The target is TOG array regulator of axonemal microtubules protein 1-like.

Target sequence: MDQELDTTVKVLLHKAGESNTFIREDVDKALRAMVSHVTPARAIVSLINGGQSHLHIAVRRCTAQHLSDVVEFMEPERILSGTKDMADRILPAAAKFAQDSSQETR

Starting binder: DEEEELRKYSIRFAINAVLAFSKSKDPKVQKEVKDLAKDLIKEMEDDPGDGDEEILEFLKKILN

Modelled complex:
């Protein structure tokens, strides 16, 4: 059922590109609720897959926002005692997002 | 401005990632954390925000 999560995240992130403020707020609420009901690892992978390379800047912003929130609320002991897989997904993604913002400011 | 918001959250995500993995004992992870911290210090010093001083001190401490 991981495919259903990825599909739902992709649809929600696509809607984050809408100019309508109510839609963006509803998307944010839906993403937060969904993230709170799955493991942090599943949330992070789905967000990266659905939004990191998206052509629309508002989708990438939404992706970065929710990735930041998920990592912020992860328990440090669980991260450090967990698999190397979390580091292999989170650190390259964070570096890519940081480079994206750097190129725009230069 | 979506460009400013993207930058804000990208930096915040990177800070949270450094914090989460800063005490890892895996040499590969430590190298990635330090490389990310270097990128963050450069970004934050080029466009200093209010209240960034404590975070910058932490990031520089990780490099040492």
């Amino acid at each position: 059922m991981d495919q259903e999560l990825d599909t739902t995240v992709k649809v929600l992130l696509h809607k984050a590109g809408e100019s309508n403020t109510f839609i963006r707020e509803d998307v944010d609420k839906a993403l937060r609720a969904m993230v709170s009901h799955v493991t942090p690892a599943r949330a992070i992978v789905s967000l990266i897959n659905g939004g990191q390379s998206h052509l629309h800047i508002a989708v990438r912003r939404c992706t970065a926002q929710h990735l930041s929130d998920v990592v912020e609320f992860m328990e440090p002991e669980r991260i450090l005692s967990g698999t190397k897989d979390m580091a292999d997904r989170i650190l390259p993604a964070a570096a890519k997002f940081a480079q994206d913002s750097s190129q725009e400011t230069r | 401005d979506e460009e400013e918001e993207l930058r804000k959250y990208s930096i915040r995500f990177a800070i949270n990632a450094v914090l989460a993995f800063s005490k890892s004992k895996d040499p590969k992870v430590q190298k990635e954390v330090k490389d990310l911290a270097k990128d963050l210090i450069k970004e934050m010093e080029d466009d200093p925000g209010d209240g960034d001083e404590e975070i910058l001190e932490f990031l520089k401490k990780i490099l040492n």

Every structure and outcome here is a computational prediction, and nothing was measured in an assay.

The first variant is E3V/Y9S/A20M, all in the binder's first helix. E3 touches the target's I57 near the like-charged E104, Y9 lies against R61, A64 and Q65, and A20 only grazes the surface. It ranks about level with the start, which remains the running best. V3 and M20 reach more of the target while S9 loses R61, so gains and losses may cancel.

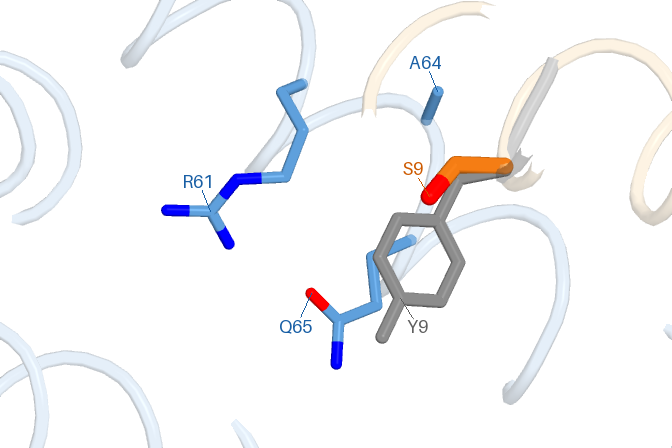
Y9S beside the target's R61, A64 and Q65, with the old side chain gray, the new one orange and target residues blue. Dashes in these pictures mark polar contacts in a single prediction; the description keeps to bonds found in a majority of the models.

E3L/K23H/E43Q changes E3 again, a loop lysine that skims the target's L80, and a second-helix glutamate hydrogen-bonded to S102. The ranking hardly moves. Q43 trades that bond for bonds to the target's S101 and A98 backbone, apparently an even exchange.

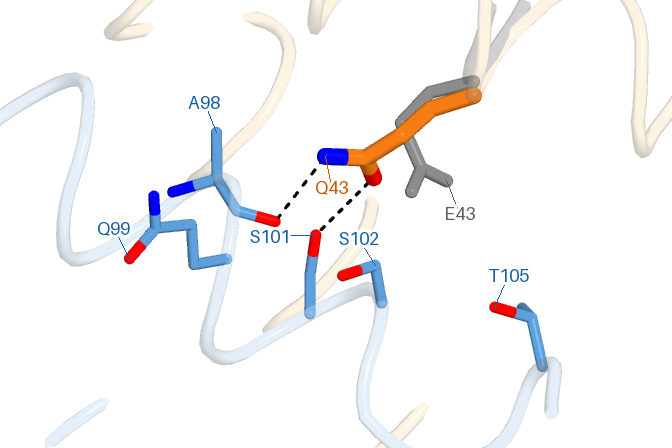
E43Q near the target's A98, S101 and S102.

N16D/F21D replaces two first-helix residues: N16 hydrogen-bonds to the target's S68, and F21 covers a hydrophobic patch including I79, I90 and L91. This variant ranks worse. D16 loses the bonds and faces the target's negative E72, while D21 keeps only L91. Both charges look poorly placed.

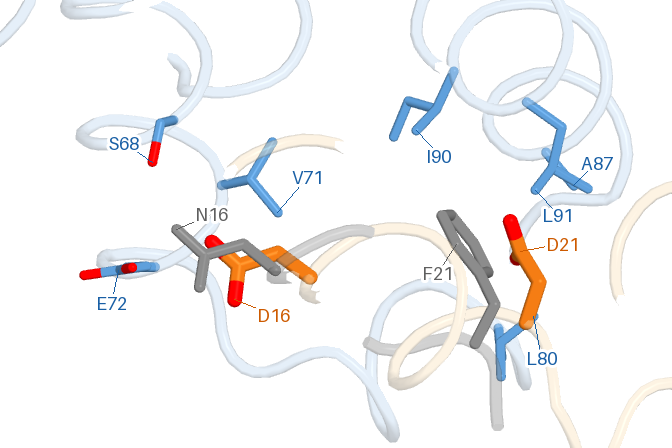
F21D and N16D with the target's S68, E72, I90 and L91.

In E3D/K28N/L36V, the latter two mutations sit in the second helix, where K28 pairs with the target's D88 and L36 meets A94 and A95. The score finds little difference. The salt bridge goes, but V36 keeps both alanines and adds L91, suggesting that a smaller hydrophobic residue can serve.

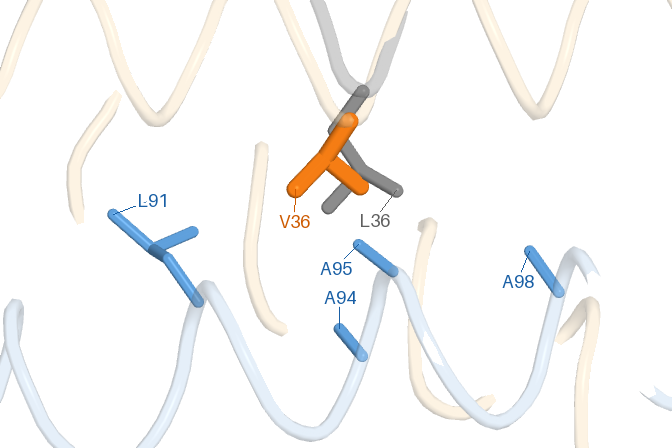
L36V beside the target's L91, A94 and A95.

Next comes L6Y/R7H/F21Y. Binder L6 rests against the target's I57, R60, R61 and F97, R7 touches S101, and F21 occupies its hydrophobic patch. The variant ranks better and becomes the running best. Y6 extends to the target's S101 and E104 and hydrogen-bonds to R60, while H7 bonds to S101. Since Y21 covers less than before, those polar rings are the likelier contributors, though no mutation is isolated.

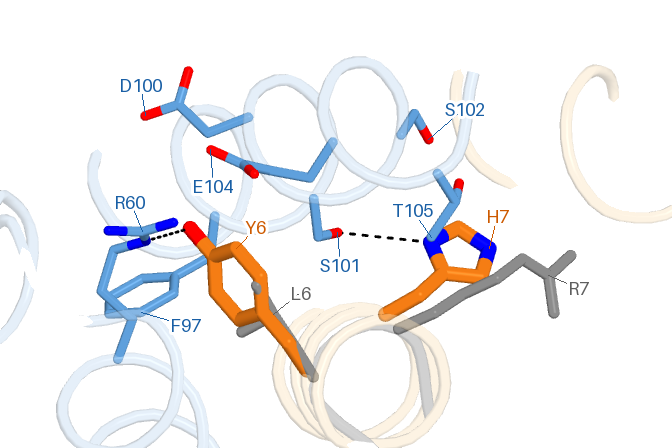
L6Y and R7H among the target's R60, F97, S101 and E104.

F13N/Y21L alters the new tyrosine, which touches the target's A87, I90 and L91, and first-helix F13, nestled among L67, V71, A94 and F97. It is expected to be a far weaker binder. The prediction cannot place it reliably, so its contacts are unknown, but a small polar asparagine seems a poor filler for that hydrophobic pocket.

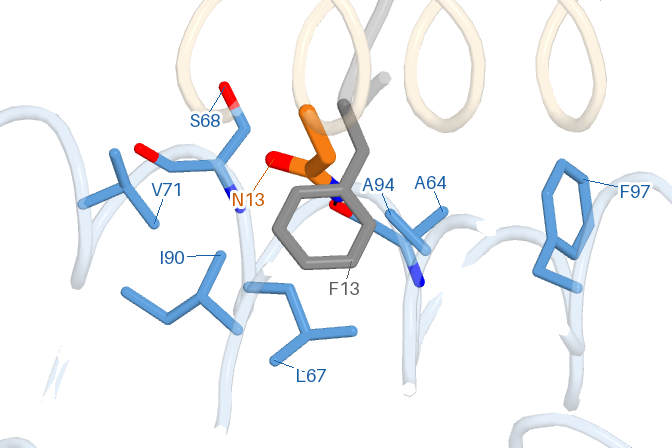
F13N with the target's L67, V71, A94 and F97.

I11K/F13Y/A17G stays in the first helix, where I11 touches the target's A98, F13 fills its pocket and A17 brushes V71 and I90. By the score it is far inferior. Y13 keeps most contacts and bonds to the target's I90 backbone, so its own contacts explain little. Burying a hydroxyl may be costly, glycine may loosen the helix, and K11 loses A98.

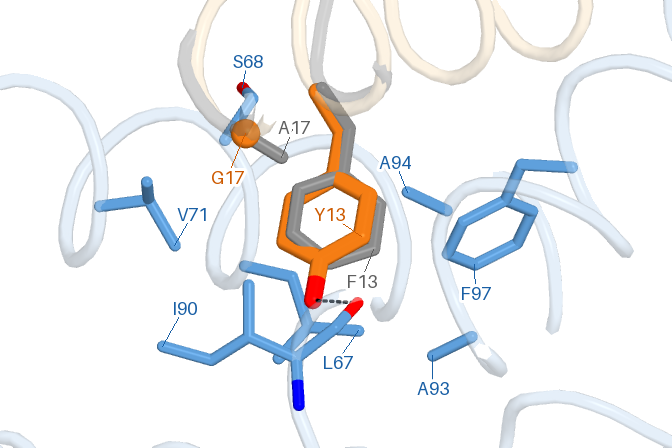
F13Y and A17G near the target's V71, I90 and F97.

I11L/D47F swaps the residue facing the target's A98 and a loop aspartate with no lasting contact. This one is superior by the score and is carried forward. L11 keeps A98, F47 meets the target's T105 and R106, and binder E43 and D46 form salt bridges with R106. The extended interface plausibly accounts for the gain.

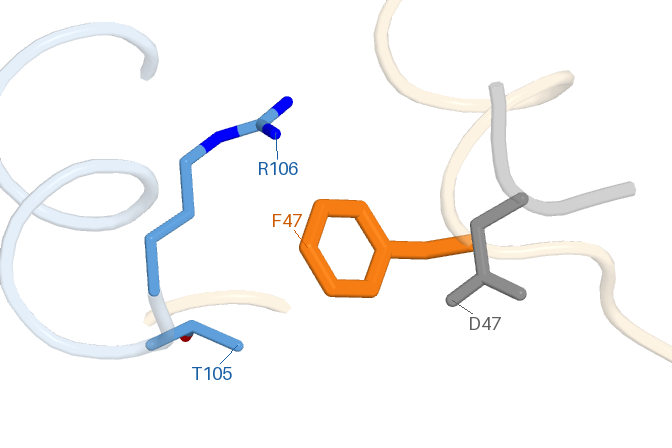
D47F beside the target's T105 and R106.

In D26Y/E32K/E43S, loop residue D26 is paired with the target's K84, second-helix E32 sits near the like-charged D88, and E43 binds S102 and R106. The variant ranks worse. K32 gains a salt bridge to D88, but those to K84 and R106 vanish, which probably outweighs it.

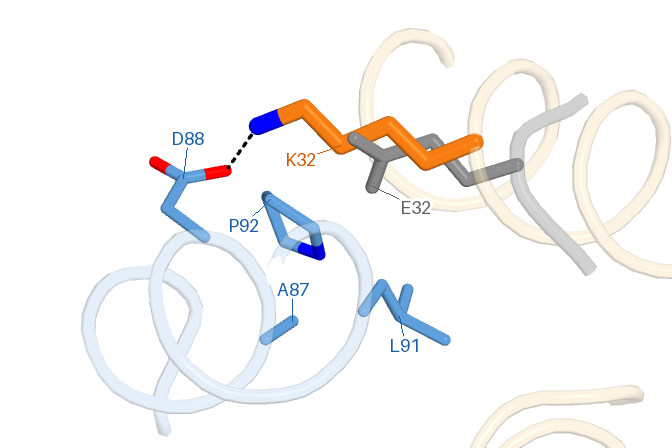
E32K near the target's D88 and L91.

A20V/K28D/F47L changes residues that touch the target's I79, graze D88, and lean on T105 and R106, respectively. A weaker binder is expected. V20 reaches nothing new, D28 and L47 make no stable contact, and the salt bridges to R106 disappear, a likely source of the decline.

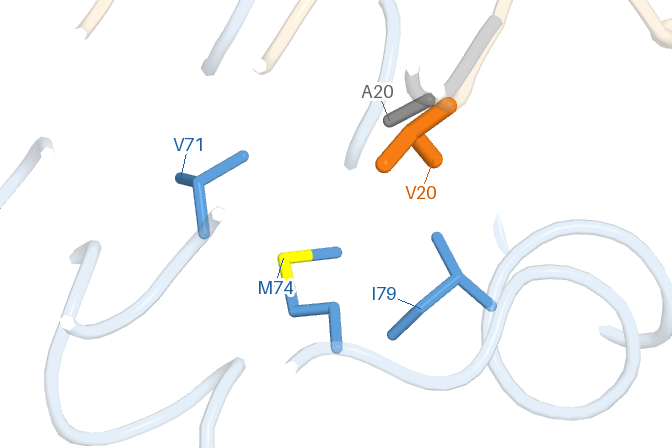
A20V facing the target's V71, M74 and I79.

R12Q/A20L replaces first-helix residues lying against the target's S68 and I79. It ranks alongside the running best and is not kept. L20 spreads over the target's V71, M74, P76 and I79, while Q12 draws away from S68, perhaps offsetting any benefit.

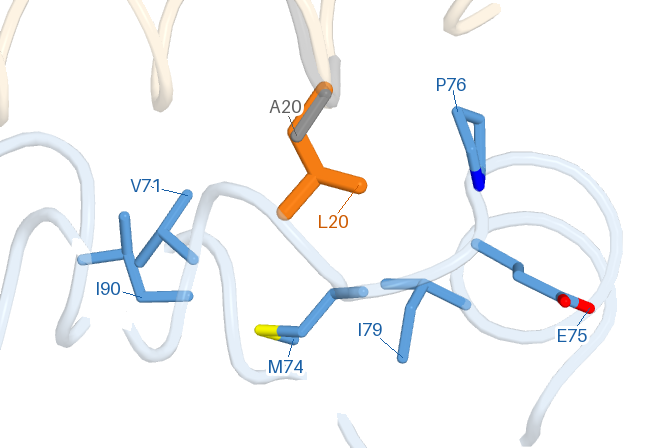
A20L with the target's V71, M74, P76 and I79.

R12Q/F13V/D26Y changes the binder's neighbor of S68, its pocket phenylalanine and its salt-bridge partner for K84. It ranks far worse. V13 no longer reaches the target's V71, I90, A93 or A94. An underfilled pocket is the leading suspect, since R12Q appeared earlier without an overall penalty, though D26Y may contribute.

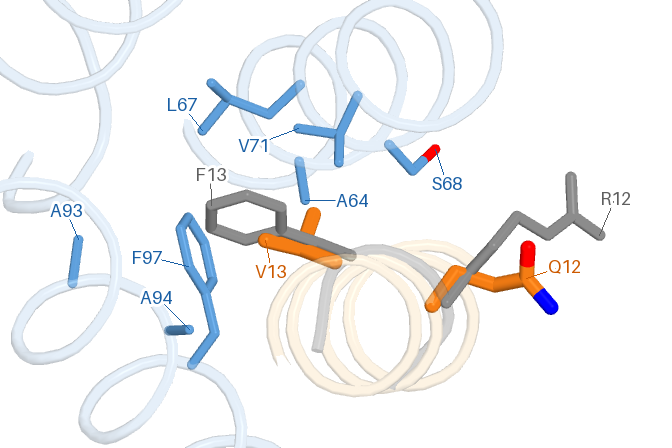
F13V and R12Q near the target's S68, V71, A94 and F97.

Y6L/V29Q/L36S reverts the tyrosine bonded to the target's R60 and changes second-helix residues touching A87, A94 and A95. Predicted binding is much weaker. L6 loses the bond and its reach toward the target's F97 and E104, Q29 stays against A87, and S36 lets go. Weakening both helices at once probably explains the size of the drop.

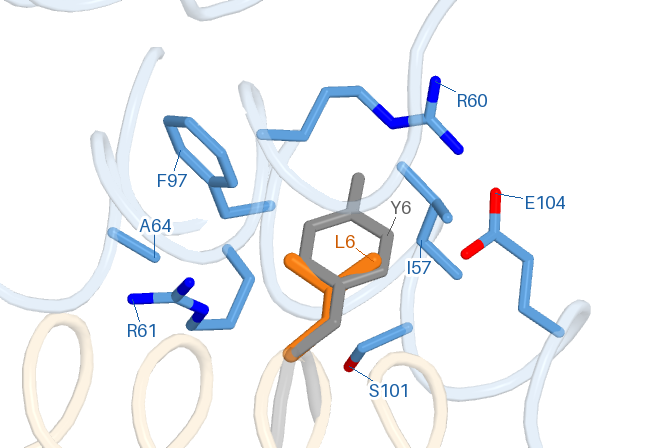
Y6L among the target's I57, R60, F97 and E104.

E3P/A20L/E43M replaces the glutamate near the target's E104, the alanine beside I79, and the glutamate holding S102 and R106. It ranks better and takes over as the running best. P3 touches the target's I57, E104 and T105 without charge repulsion, and proline often suits a helix's first turn. L20 again covers its hydrophobic patch, and M43 meets A98 and Q99. Each site has been changed before in a variant that tied, so the combination may matter.

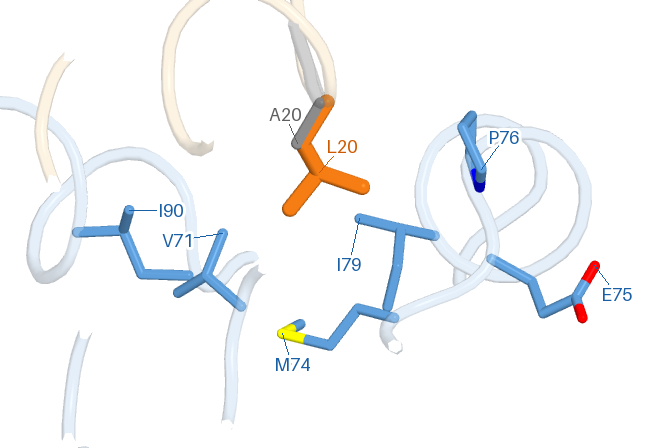
A20L against the target's V71, M74, P76 and I79.

P3L/Y9A changes that proline and the tyrosine lying along the target's R61, A64 and Q65. The score judges it inferior. L3 keeps the proline's partners, but A9 loses R61 and binder Y6 loses its bond to D100. Shrinking position 9 may be the cost, although the earlier Y9S variant, with different companion mutations, held level.

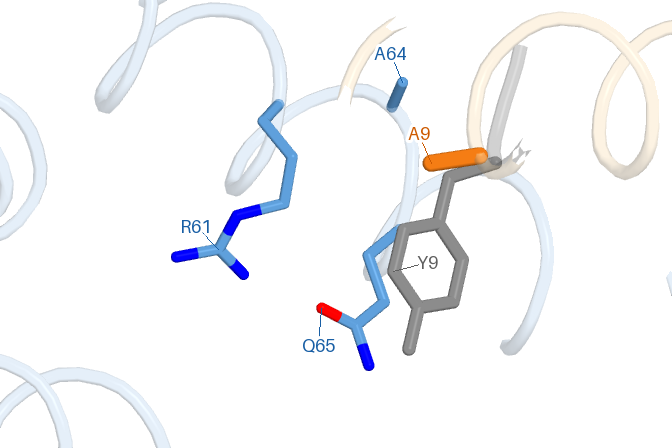
Y9A beside the target's R61, A64 and Q65.

E4L/R12N/A14I is confined to the first helix. E4 and A14 skim the target's T105 and A94, while R12 now bonds to S68 and forms salt bridges with D69 and E72. It ranks worse. I14 gains contact with the target's A94 and A98, but N12 gives up the arginine's polar network and binder Y6 loses its bond to R60, probably the greater losses.

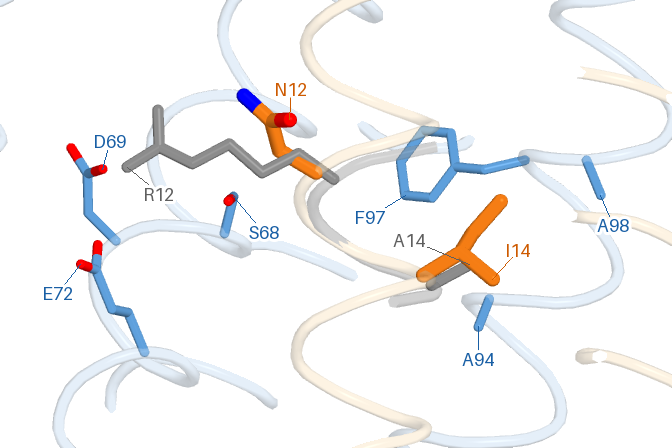
R12N and A14I near the target's S68, D69, E72 and A94.

F13K/V29A/L36S replaces the pocket phenylalanine and the second-helix residues touching the target's A87 and A95. It is expected to bind far more weakly. No dependable arrangement emerges, plausibly because it offers a charge to a hydrophobic pocket while stripping back the second helix's nonpolar face.

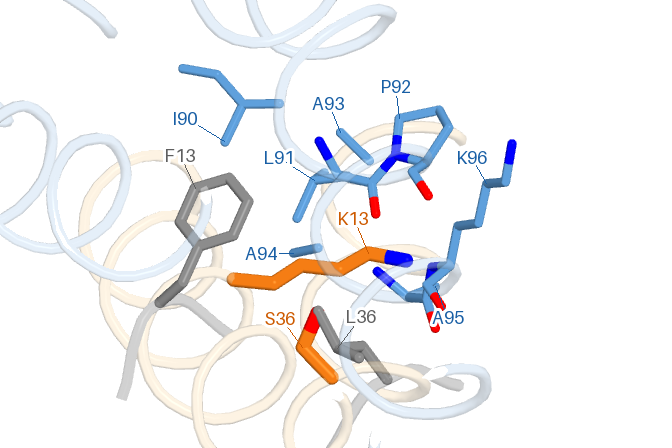
F13K and L36S, laid onto the earlier design's pose, near the target's I90, A94 and A95.

The overall best design carries E3P/L6Y/R7H/I11L/A20L/F21Y/E43M/D47F. It ranks far better than the start, with a confidently predicted interface.

Final binder: DEPEEYHKYSLRFAINAVLLYSKSKDPKVQKEVKDLAKDLIKMMEDFPGDGDEEILEFLKKILN

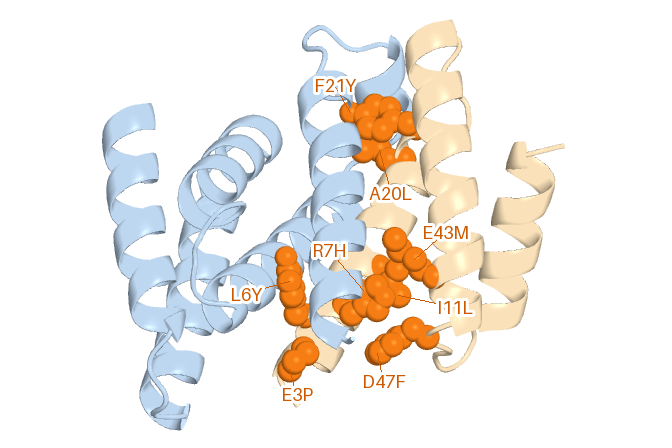
The final complex, with the target pale blue, the binder pale orange and side chains that differ from the start as orange spheres.

The predictions favor a binder whose first helix carries most of the interface. Keep phenylalanine at 13, in the target's pocket around L67, V71, A94 and F97: every variant replacing it ranks far worse, though each has other mutations too. Favor tyrosine at 6 to reach the target's R60 and D100, histidine at 7 for S101, and tyrosine at 9 along R61. Arginine at 12 and asparagine at 16 suit the polar strip at S68, D69 and E72, while leucine at 20 and an aromatic at 21 cover the hydrophobic surface around I79.

Proline at 3 and nonpolar residues at 29, 33, 36 and 43 support that core. The case for F47 is less clear, since it is absent from the final interface. Avoid small or polar replacements at 13, aspartates at 16 and 21, and serine at 36, all of which appear only in variants expected to be weaker binders.